Mutating a nanobody against threonylcarbamoyl-AMP synthase

The site on threonylcarbamoyl-AMP synthase from Thiotrichales poses a problem of mixed chemistry. Its strands offer hydrophobic side chains, while the nearby loops are rich in arginines, acids and glutamines. A binder has to cover the greasy parts without stranding polar groups away from water or a partner. Every structure and binding effect described here is predicted by computation, and none is measured.

Target sequence: MTRWRLACALKHLNSGGVIAYPTEAVYGLGCDPEDDEALERIYALKSRGSEQGVILIAATMRQLDPVLGSVSADTLAQIEATWPGPVTWIVPVAADVFPGAQALDQTLAVRASAHPVAAELCRRFGRPLVSTSANRRGRTPARTAREVSLMLGPSSVDYVLNAPTGGNAGPSEIRDARTGEVLRDVSGHPRGTPDDSTRGVL

Starting nanobody sequence: QVQLQESGGGLVQAGGSLRLSCAASGNISNIHPMGWYRQAPGKEREFVAGIGSGGAVYADSVKGRFTISRDNAKNTVYLQMNSLKPEDTAVYYCAALDIETFDVYWGQGTQVTVSS

Co-folded model of the target and the binder:
Amino acid sequence: MTRWRLACALKHLNSGGVIAYPTEAVYGLGCDPEDDEALERIYALKSRGSEQGVILIAATMRQLDPVLGSVSADTLAQIEATWPGPVTWIVPVAADVFPGAQALDQTLAVRASAHPVAAELCRRFGRPLVSTSANRRGRTPARTAREVSLMLGPSSVDYVLNAPTGGNAGPSEIRDARTGEVLRDVSGHPRGTPDDSTRGVL
Amino acid sequence: QVQLQESGGGLVQAGGSLRLSCAASGNISNIHPMGWYRQAPGKEREFVAGIGSGGAVYADSVKGRFTISRDNAKNTVYLQMNSLKPEDTAVYYCAALDIETFDVYWGQGTQVTVSS
Repeated sequence: MTRWRLACALKHLNSGGVIAYPTEAVYGLGCDPEDDEALERIYALKSRGSEQGVILIAATMRQLDPVLGSVSADTLAQIEATWPGPVTWIVPVAADVFPGAQALDQTLAVRASAHPVAAELCRRFGRPLVSTSANRRGRTPARTAREVSLMLGPSSVDYVLNAPTGGNAGPSEIRDARTGEVLRDVSGHPRGTPDDSTRGVL
Repeated sequence: QVQLQESGGGLVQAGGSLRLSCAASGNISNIHPMGWYRQAPGKEREFVAGIGSGGAVYADSVKGRFTISRDNAKNTVYLQMNSLKPEDTAVYYCAALDIETFDVYWGQGTQVTVSS
């Protein structure tokens, strides 16, 4: 990964653009979570409305302070123990906290990513990024920059940050910040492990 | 592959009440927040109420008149609509979020007509 590729991605993000970038398992579509027009472009690409919600990824827990302000100290400790890492937390928020990214129950799905490219983007952007899988509805998400272009069309995004994904087989674990409940278990590792797990994968 | 089945719509006089139901079926293990939107003729679809990890959330236009609730055992969401006004006339759509894919599923809609 070259520094000029990161600089190009950041230029587009700061100009209200939509980018594709690698994450732990697949490519994600991203934009400034406070840019309503960019969010509408992402939702249109995925054939869904703005009330559907997206994941916000960050480099650090501090970047998510606006989201975590009402979370109890005990829950904050649980969140901190999982981050940076492959755990997404569903957090109830006030209506004015990243309103374009909220789900229909006024929550945000948030993660501090351990993926080196995704984390560096968030660090240099200085704020969380929108993240949703790079696919059309019902299609397998893209795992390479070429697959992004083939699946979504050549002018669908403003920039594709060409770098490897993290190689994870499946999506992150999802937990409810209000209850601590695991809503989605961590998908399994590649089938070479001695673990006799029956957990579901993608 | 989630199916949402709405029921309970109809014609009612102003000041009356209706209760809408939305039952979710199929691969529902990942369905978490559910809610209601509505669309009046010539207008855009608008949020009405949602329920999930954040509790119950309402649009300003329906607060105090509508109540959303959820029966997790039946995977069914209800919208109790009281003190109905002609302005509430719309097709009401159930919505559900799949927390694994972040896809939203929609019901077919049920007509609510409030006569003056």

Numbering runs sequentially along each chain and follows no antibody scheme. Each mutant is made from, and compared with, the best design so far, called the incumbent.

1. What does Gly55Ile do in the binder's CDR2, where the glycine only grazes target Asp105? Prediction: predicted affinity decreases sharply, and the starting design remains the incumbent. No reliable binding pose emerges. A bulky, branched side chain may not fit here, or the loop may need a backbone shape that glycine adopts most easily.

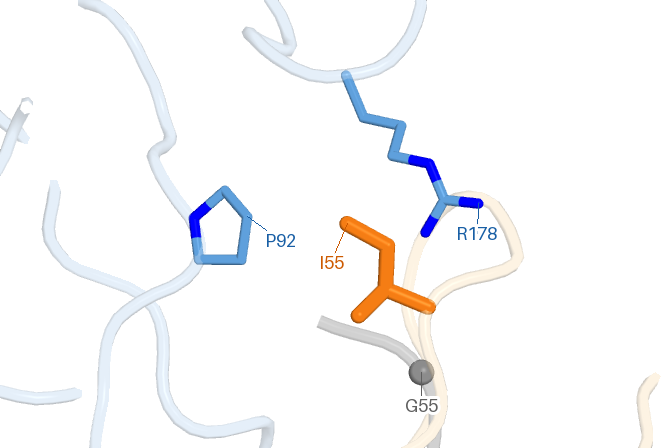
Gly55Ile near target Pro92 and Arg178, with the old side chain in gray, the new one in orange and target residues in blue. Throughout, dashed lines are the polar contacts of just the one model drawn; only those that persist from model to model count as bonds in the text.

2. Binder Thr101, in CDR3, makes marginal contact with target Arg48. How does Thr101Glu fare? Prediction: it is a poorer predicted binder and is dropped. The glutamate hydrogen-bonds to target Arg48 through backbone and packs against target Arg199. Elsewhere, binder Arg45 gains a salt bridge to target Glu51, while binder Ser53 loses its hydrogen bond to target Asp176. The new charge forms no salt bridge of its own, so it may bring a cost without a return.

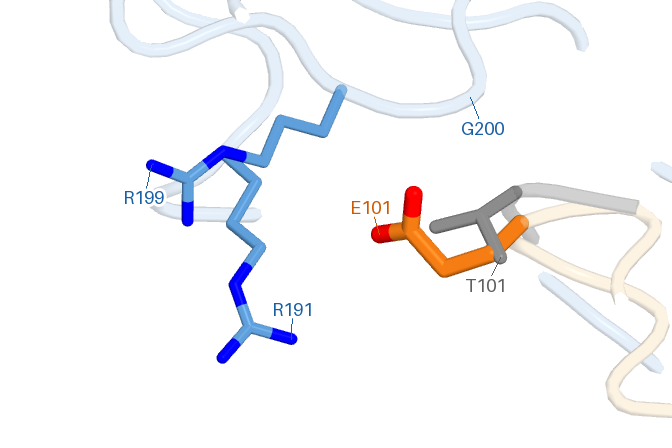
Thr101Glu with target Arg191, Arg199 and Gly200.

3. In CDR1, binder Pro33 rests against target Leu104 and Asp105. What follows from Pro33Phe? Prediction: predicted binding is much weaker, and the mutation is discarded. The mutant cannot be placed on the target with confidence. Phenylalanine probably needs more room than this contact allows, and it also gives up proline's restraint on the backbone.

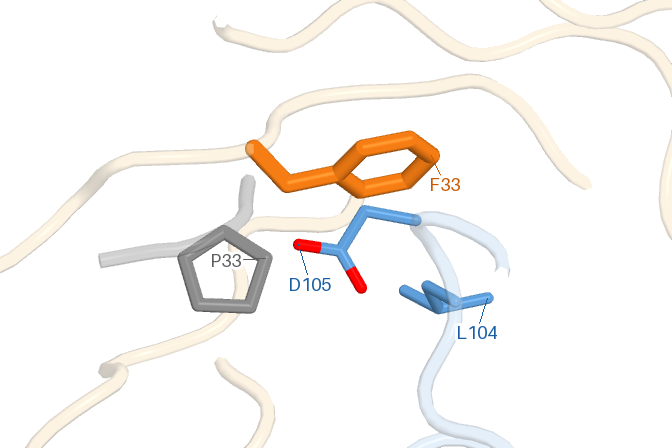
Pro33Phe beside target Leu104 and Asp105.

4. Binder Val104, in CDR3, packs against target Gln52 and has a backbone hydrogen bond with target Arg137. What is the effect of Val104Asp? Prediction: it is expected to hurt badly and is not kept. No dependable pose is found. Although an arginine is nearby, placing a charge where a small hydrophobic group packed may cost more in lost hydration than any pairing repays.

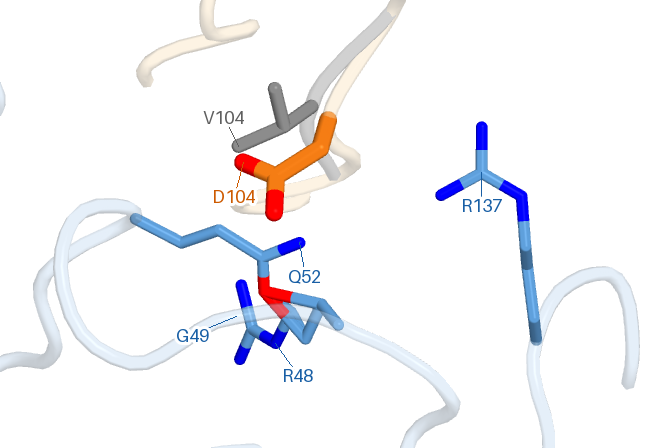
Val104Asp, overlaid on the earlier design's pose, with target Arg48, Gln52 and Arg137.

5. Binder Val57, in CDR2, lies against target Asp105 and Gln106. How does Val57Ser compare? Prediction: predicted affinity decreases, so valine stays. Serine keeps the contact with target Gln106 but loses the one with Asp105, although binder Ile99 picks up target Ile90. The smaller, polar side chain probably matches this stretch of loop less closely.

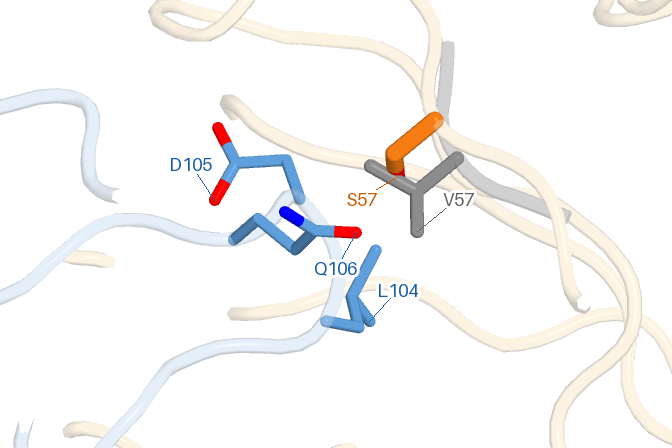
Val57Ser next to target Leu104, Asp105 and Gln106.

6. What about Val57Ile, at the same binder contact with target Asp105 and Gln106? Prediction: this is a far poorer predicted binder, and it is set aside. The complex has no convincing pose. Isoleucine keeps valine's branching and adds just one carbon, which suggests there is very little spare room.

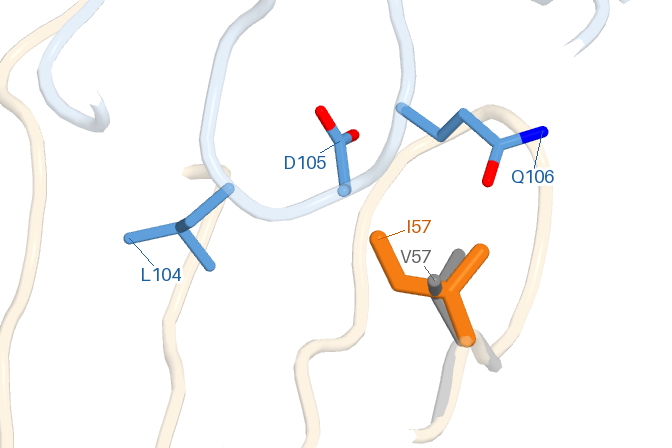
Val57Ile, overlaid on the earlier design's pose, with target Leu104, Asp105 and Gln106.

7. Binder Thr101 still only brushes target Arg48. What does Thr101Gln do? Prediction: predicted binding is stronger, and this mutant becomes the incumbent. Glutamine has no lasting contact with the target. However, binder Phe47 and Leu97 now pack against target Leu104, and Leu97 also reaches target Glu51, while the bond from binder Ser53 to target Asp176 is lost. The benefit seems indirect, perhaps through how CDR3 settles. Since the similarly sized glutamate was expected to hurt, staying neutral may matter.

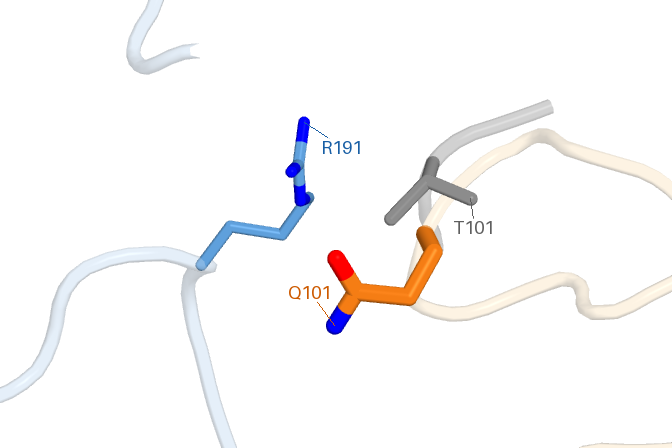
Thr101Gln near target Arg191.

8. In the new incumbent, what happens with Val57Gly, at the binder position that meets target Asp105 and Gln106? Prediction: predicted affinity falls steeply, and valine is retained. No trustworthy pose remains. Glycine removes the packing surface and may loosen the backbone. Together, serine, isoleucine and glycine suggest that this spot requires something very close to valine's size and shape.

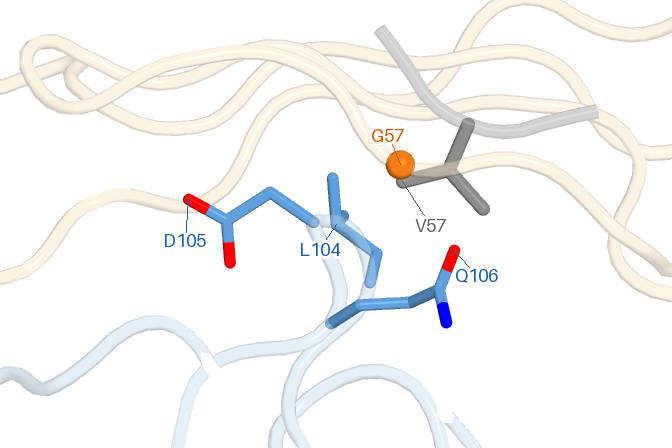
Val57Gly with target Leu104, Asp105 and Gln106.

9. Binder Gly50, at the start of CDR2, lightly touches target Leu104. How does Gly50His change things? Prediction: the mutation is expected to hurt greatly and goes no further. The binding arrangement becomes uncertain. The absence of a side chain may be what leaves space for the target's leucine, space that a histidine ring would fill.

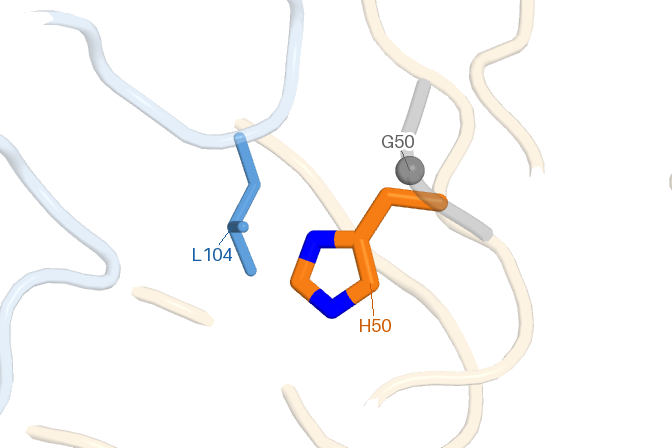
Gly50His beside target Leu104.

10. Binder Gly54, in CDR2, skims target Pro92, Asp105 and Thr107 in the incumbent. What comes of Gly54Arg? Prediction: predicted binding is far weaker, so glycine stays. The mutant yields no credible pose. Arginine could in principle pair with the target's aspartate, but it may be too large for this close approach, and target Arg178 is near enough that repulsion is possible.

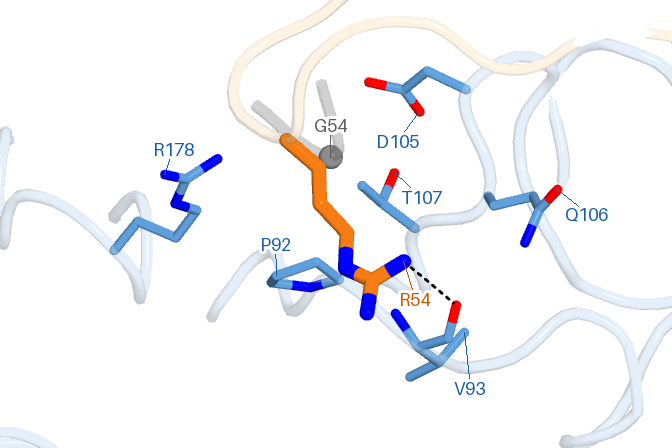
Gly54Arg among target Pro92, Asp105, Thr107 and Arg178.

11. Binder Leu97, in CDR3, packs against target Glu51, Gln52 and Leu104. What is the result of Leu97Met? Prediction: it is a much poorer predicted binder and is rejected. The pose shifts, and methionine contacts target Ala103 in place of all three former partners. Binder Gly54 gains a backbone hydrogen bond with target Asp105, but binder Phe102 loses target Gln52. Leucine's branched shape seems to span two target loops in a way that a flexible, unbranched chain does not.

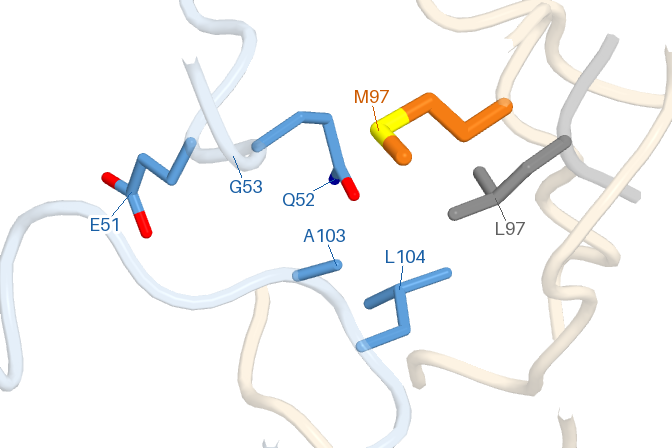
Leu97Met with target Glu51, Gln52, Ala103 and Leu104.

12. Binder Asp98, in CDR3, is only just in contact with target Gln52. What does Asp98Thr do? Prediction: predicted affinity decreases, and the incumbent stands. Threonine makes no persistent target contact. Binder Leu97 loses target Glu51 and Leu104, and binder Phe102 loses target Gln52. In exchange, binder Tyr37 meets target Leu104 and binder Val104 meets target Gln52. The aspartate may help shape CDR3 so that its neighbors can pack.

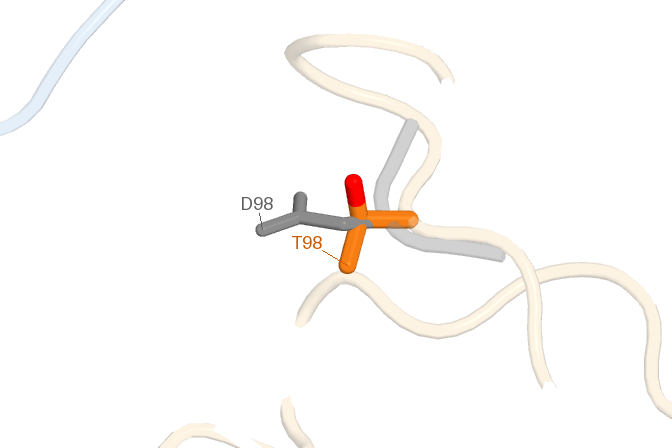
Asp98Thr, with no target residue close enough to be drawn.

13. Binder Phe102, in CDR3, packs against target Gln52, Val54, Ile55 and Ala109, and has a backbone hydrogen bond with target Arg48. How does Phe102Trp fare? Prediction: it is expected to help and is carried forward in the new incumbent. Tryptophan keeps the bond to target Arg48 and the packing on Gln52, Ile55 and Ala109. The contact with target Val54 drops out, as does the backbone bond between binder Val104 and target Arg137. The larger ring may fill this mostly hydrophobic patch more fully, though the contacts alone do not show why predicted affinity rises.

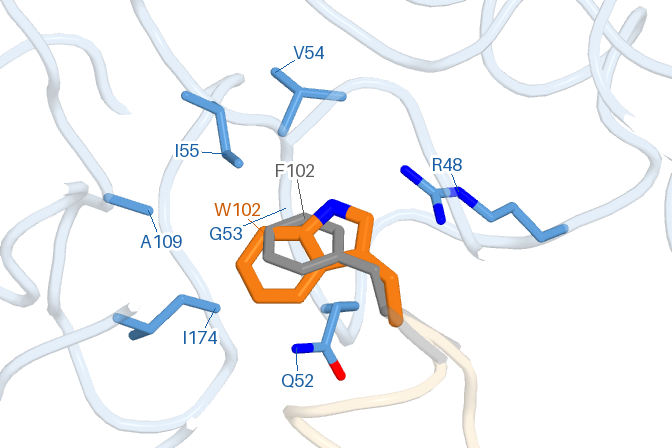
Phe102Trp among target Arg48, Gln52, Val54, Ile55, Ala109 and Ile174.

14. Binder Val104 now only grazes target Glu51 and Arg137. What follows from Val104Leu? Prediction: predicted binding is weaker, and valine is kept. Leucine packs against target Glu51 and Gln52, binder His32 gains target Leu183, and binder Ser53 regains its bond to target Asp176. But binder Leu97 loses target Glu51 and Leu104, and binder Trp102 loses target Gln52. The longer side chain seems to win its contacts at its neighbors' expense. Taken with the aspartate mutant, this suggests a position suited to a small, uncharged residue.

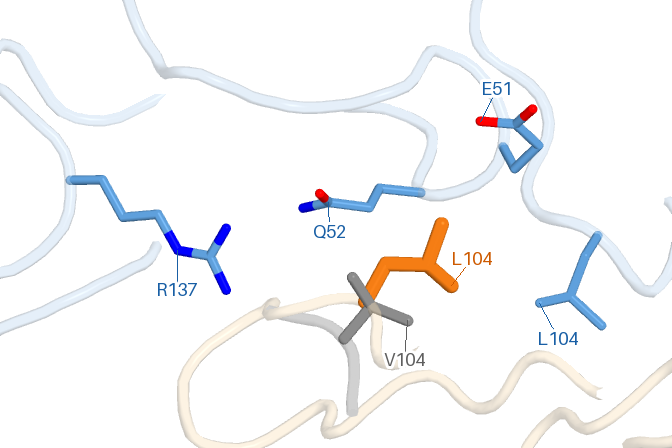
Val104Leu with target Glu51, Gln52, Leu104 and Arg137.

15. Binder Glu100, in CDR3, packs against target Arg184 and has a backbone hydrogen bond with it. What is the effect of Glu100Met? Prediction: predicted affinity is essentially unchanged, and the incumbent stays. Methionine still packs against the target arginine, the backbone bond passes to binder Ile99, and binder His32 gains target Leu183. This contact apparently depends little on a negative charge.

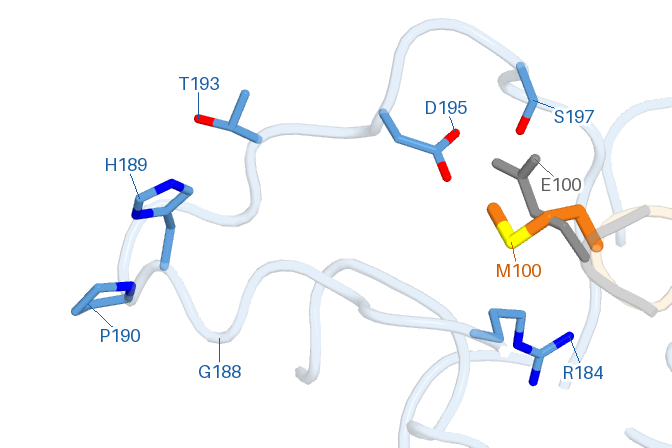
Glu100Met near target Arg184, His189 and Pro190.

16. Binder Ile51, in CDR2, has only faint contact with target Leu104 and Asp105. How does Ile51Leu compare? Prediction: it is about as good a predicted binder and is not adopted. Leucine grazes the same two target residues. The side chain probably contributes little to the interface, so either isomer serves.

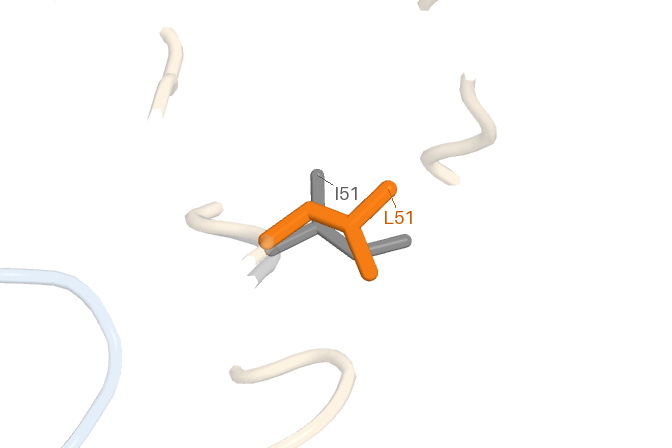
Ile51Leu, with no target residue near enough to be shown.

17. Binder Asn30, in CDR1, just brushes target Leu183. What does Asn30Lys do? Prediction: predicted affinity increases, and the mutant becomes the incumbent. Lysine likewise only brushes target Leu183, and binder Pro33 loses its packing on target Leu104. No new interaction appears, so the contacts do not explain the gain.

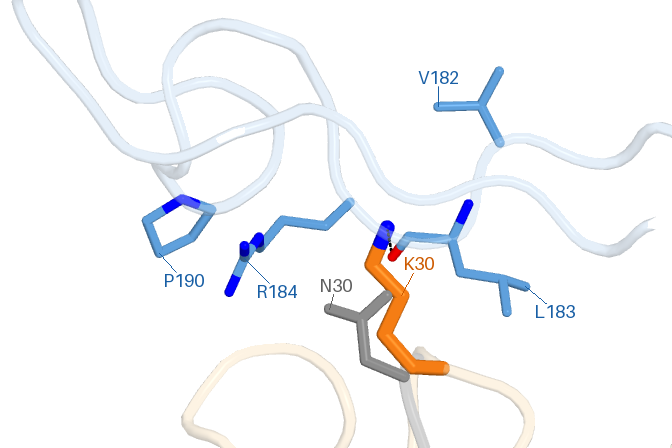
Asn30Lys near target Val182, Leu183, Arg184 and Pro190.

The best design overall is Asn30Lys + Thr101Gln + Phe102Trp. It is a far better predicted binder than the starting nanobody, and its interface is modelled with confidence.

Final nanobody sequence: QVQLQESGGGLVQAGGSLRLSCAASGNISKIHPMGWYRQAPGKEREFVAGIGSGGAVYADSVKGRFTISRDNAKNTVYLQMNSLKPEDTAVYYCAALDIEQWDVYWGQGTQVTVSS

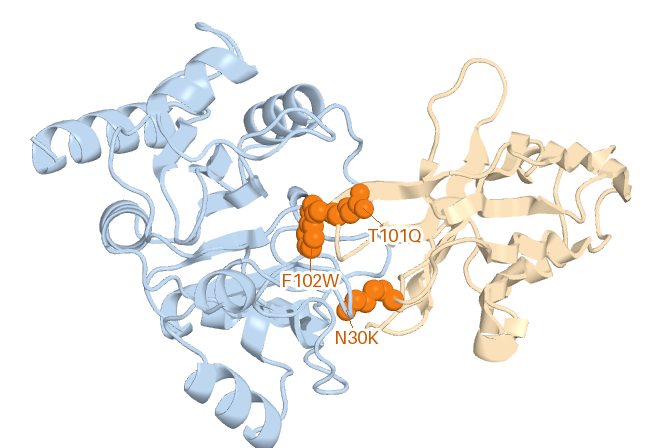
The whole final complex, with the target in pale blue, the binder in pale orange and the side chains that differ from the start as orange spheres.

What does this target want from a binder? The predictions favor a large aromatic residue at binder position 102. In the final model, tryptophan there covers target Gln52, Val54, Ile55, Ala109 and Ile174, hydrogen-bonds to the backbone of target Gly53 and keeps its backbone bond with target Arg48. They also favor a branched leucine at binder position 97, spanning target Glu51, Gln52 and Leu104, with aspartate at 98 and a compact valine at 104. Binder framework residues Tyr37, Phe47 and Trp106 add packing around target Glu51 and Leu104. Binder Ile99 meets target Ile174 and Leu183, and binder Asp103 forms a salt bridge with target Arg137, though none of these five binder residues is tested by mutation.

Around target Leu104 to Gln106, the predictions favor a close fit of small residues: binder Pro33, Val57 and the glycines at 50, 54 and 55, with Ser53 making backbone hydrogen bonds to target Asp105 and Arg178. At the margins they favor neutral glutamine at binder position 101 and lysine at 30, for reasons that remain unclear, and they tolerate the swaps tried at 51 and 100.

The changes expected to hurt are added bulk at binder position 33 or at the CDR2 glycines, a larger or smaller residue at 57, methionine at 97, threonine at 98, leucine at 104, and a negative charge at 101 or 104. A new contact is not enough by itself, since a mutation can gain one while disturbing the packing of its neighbors.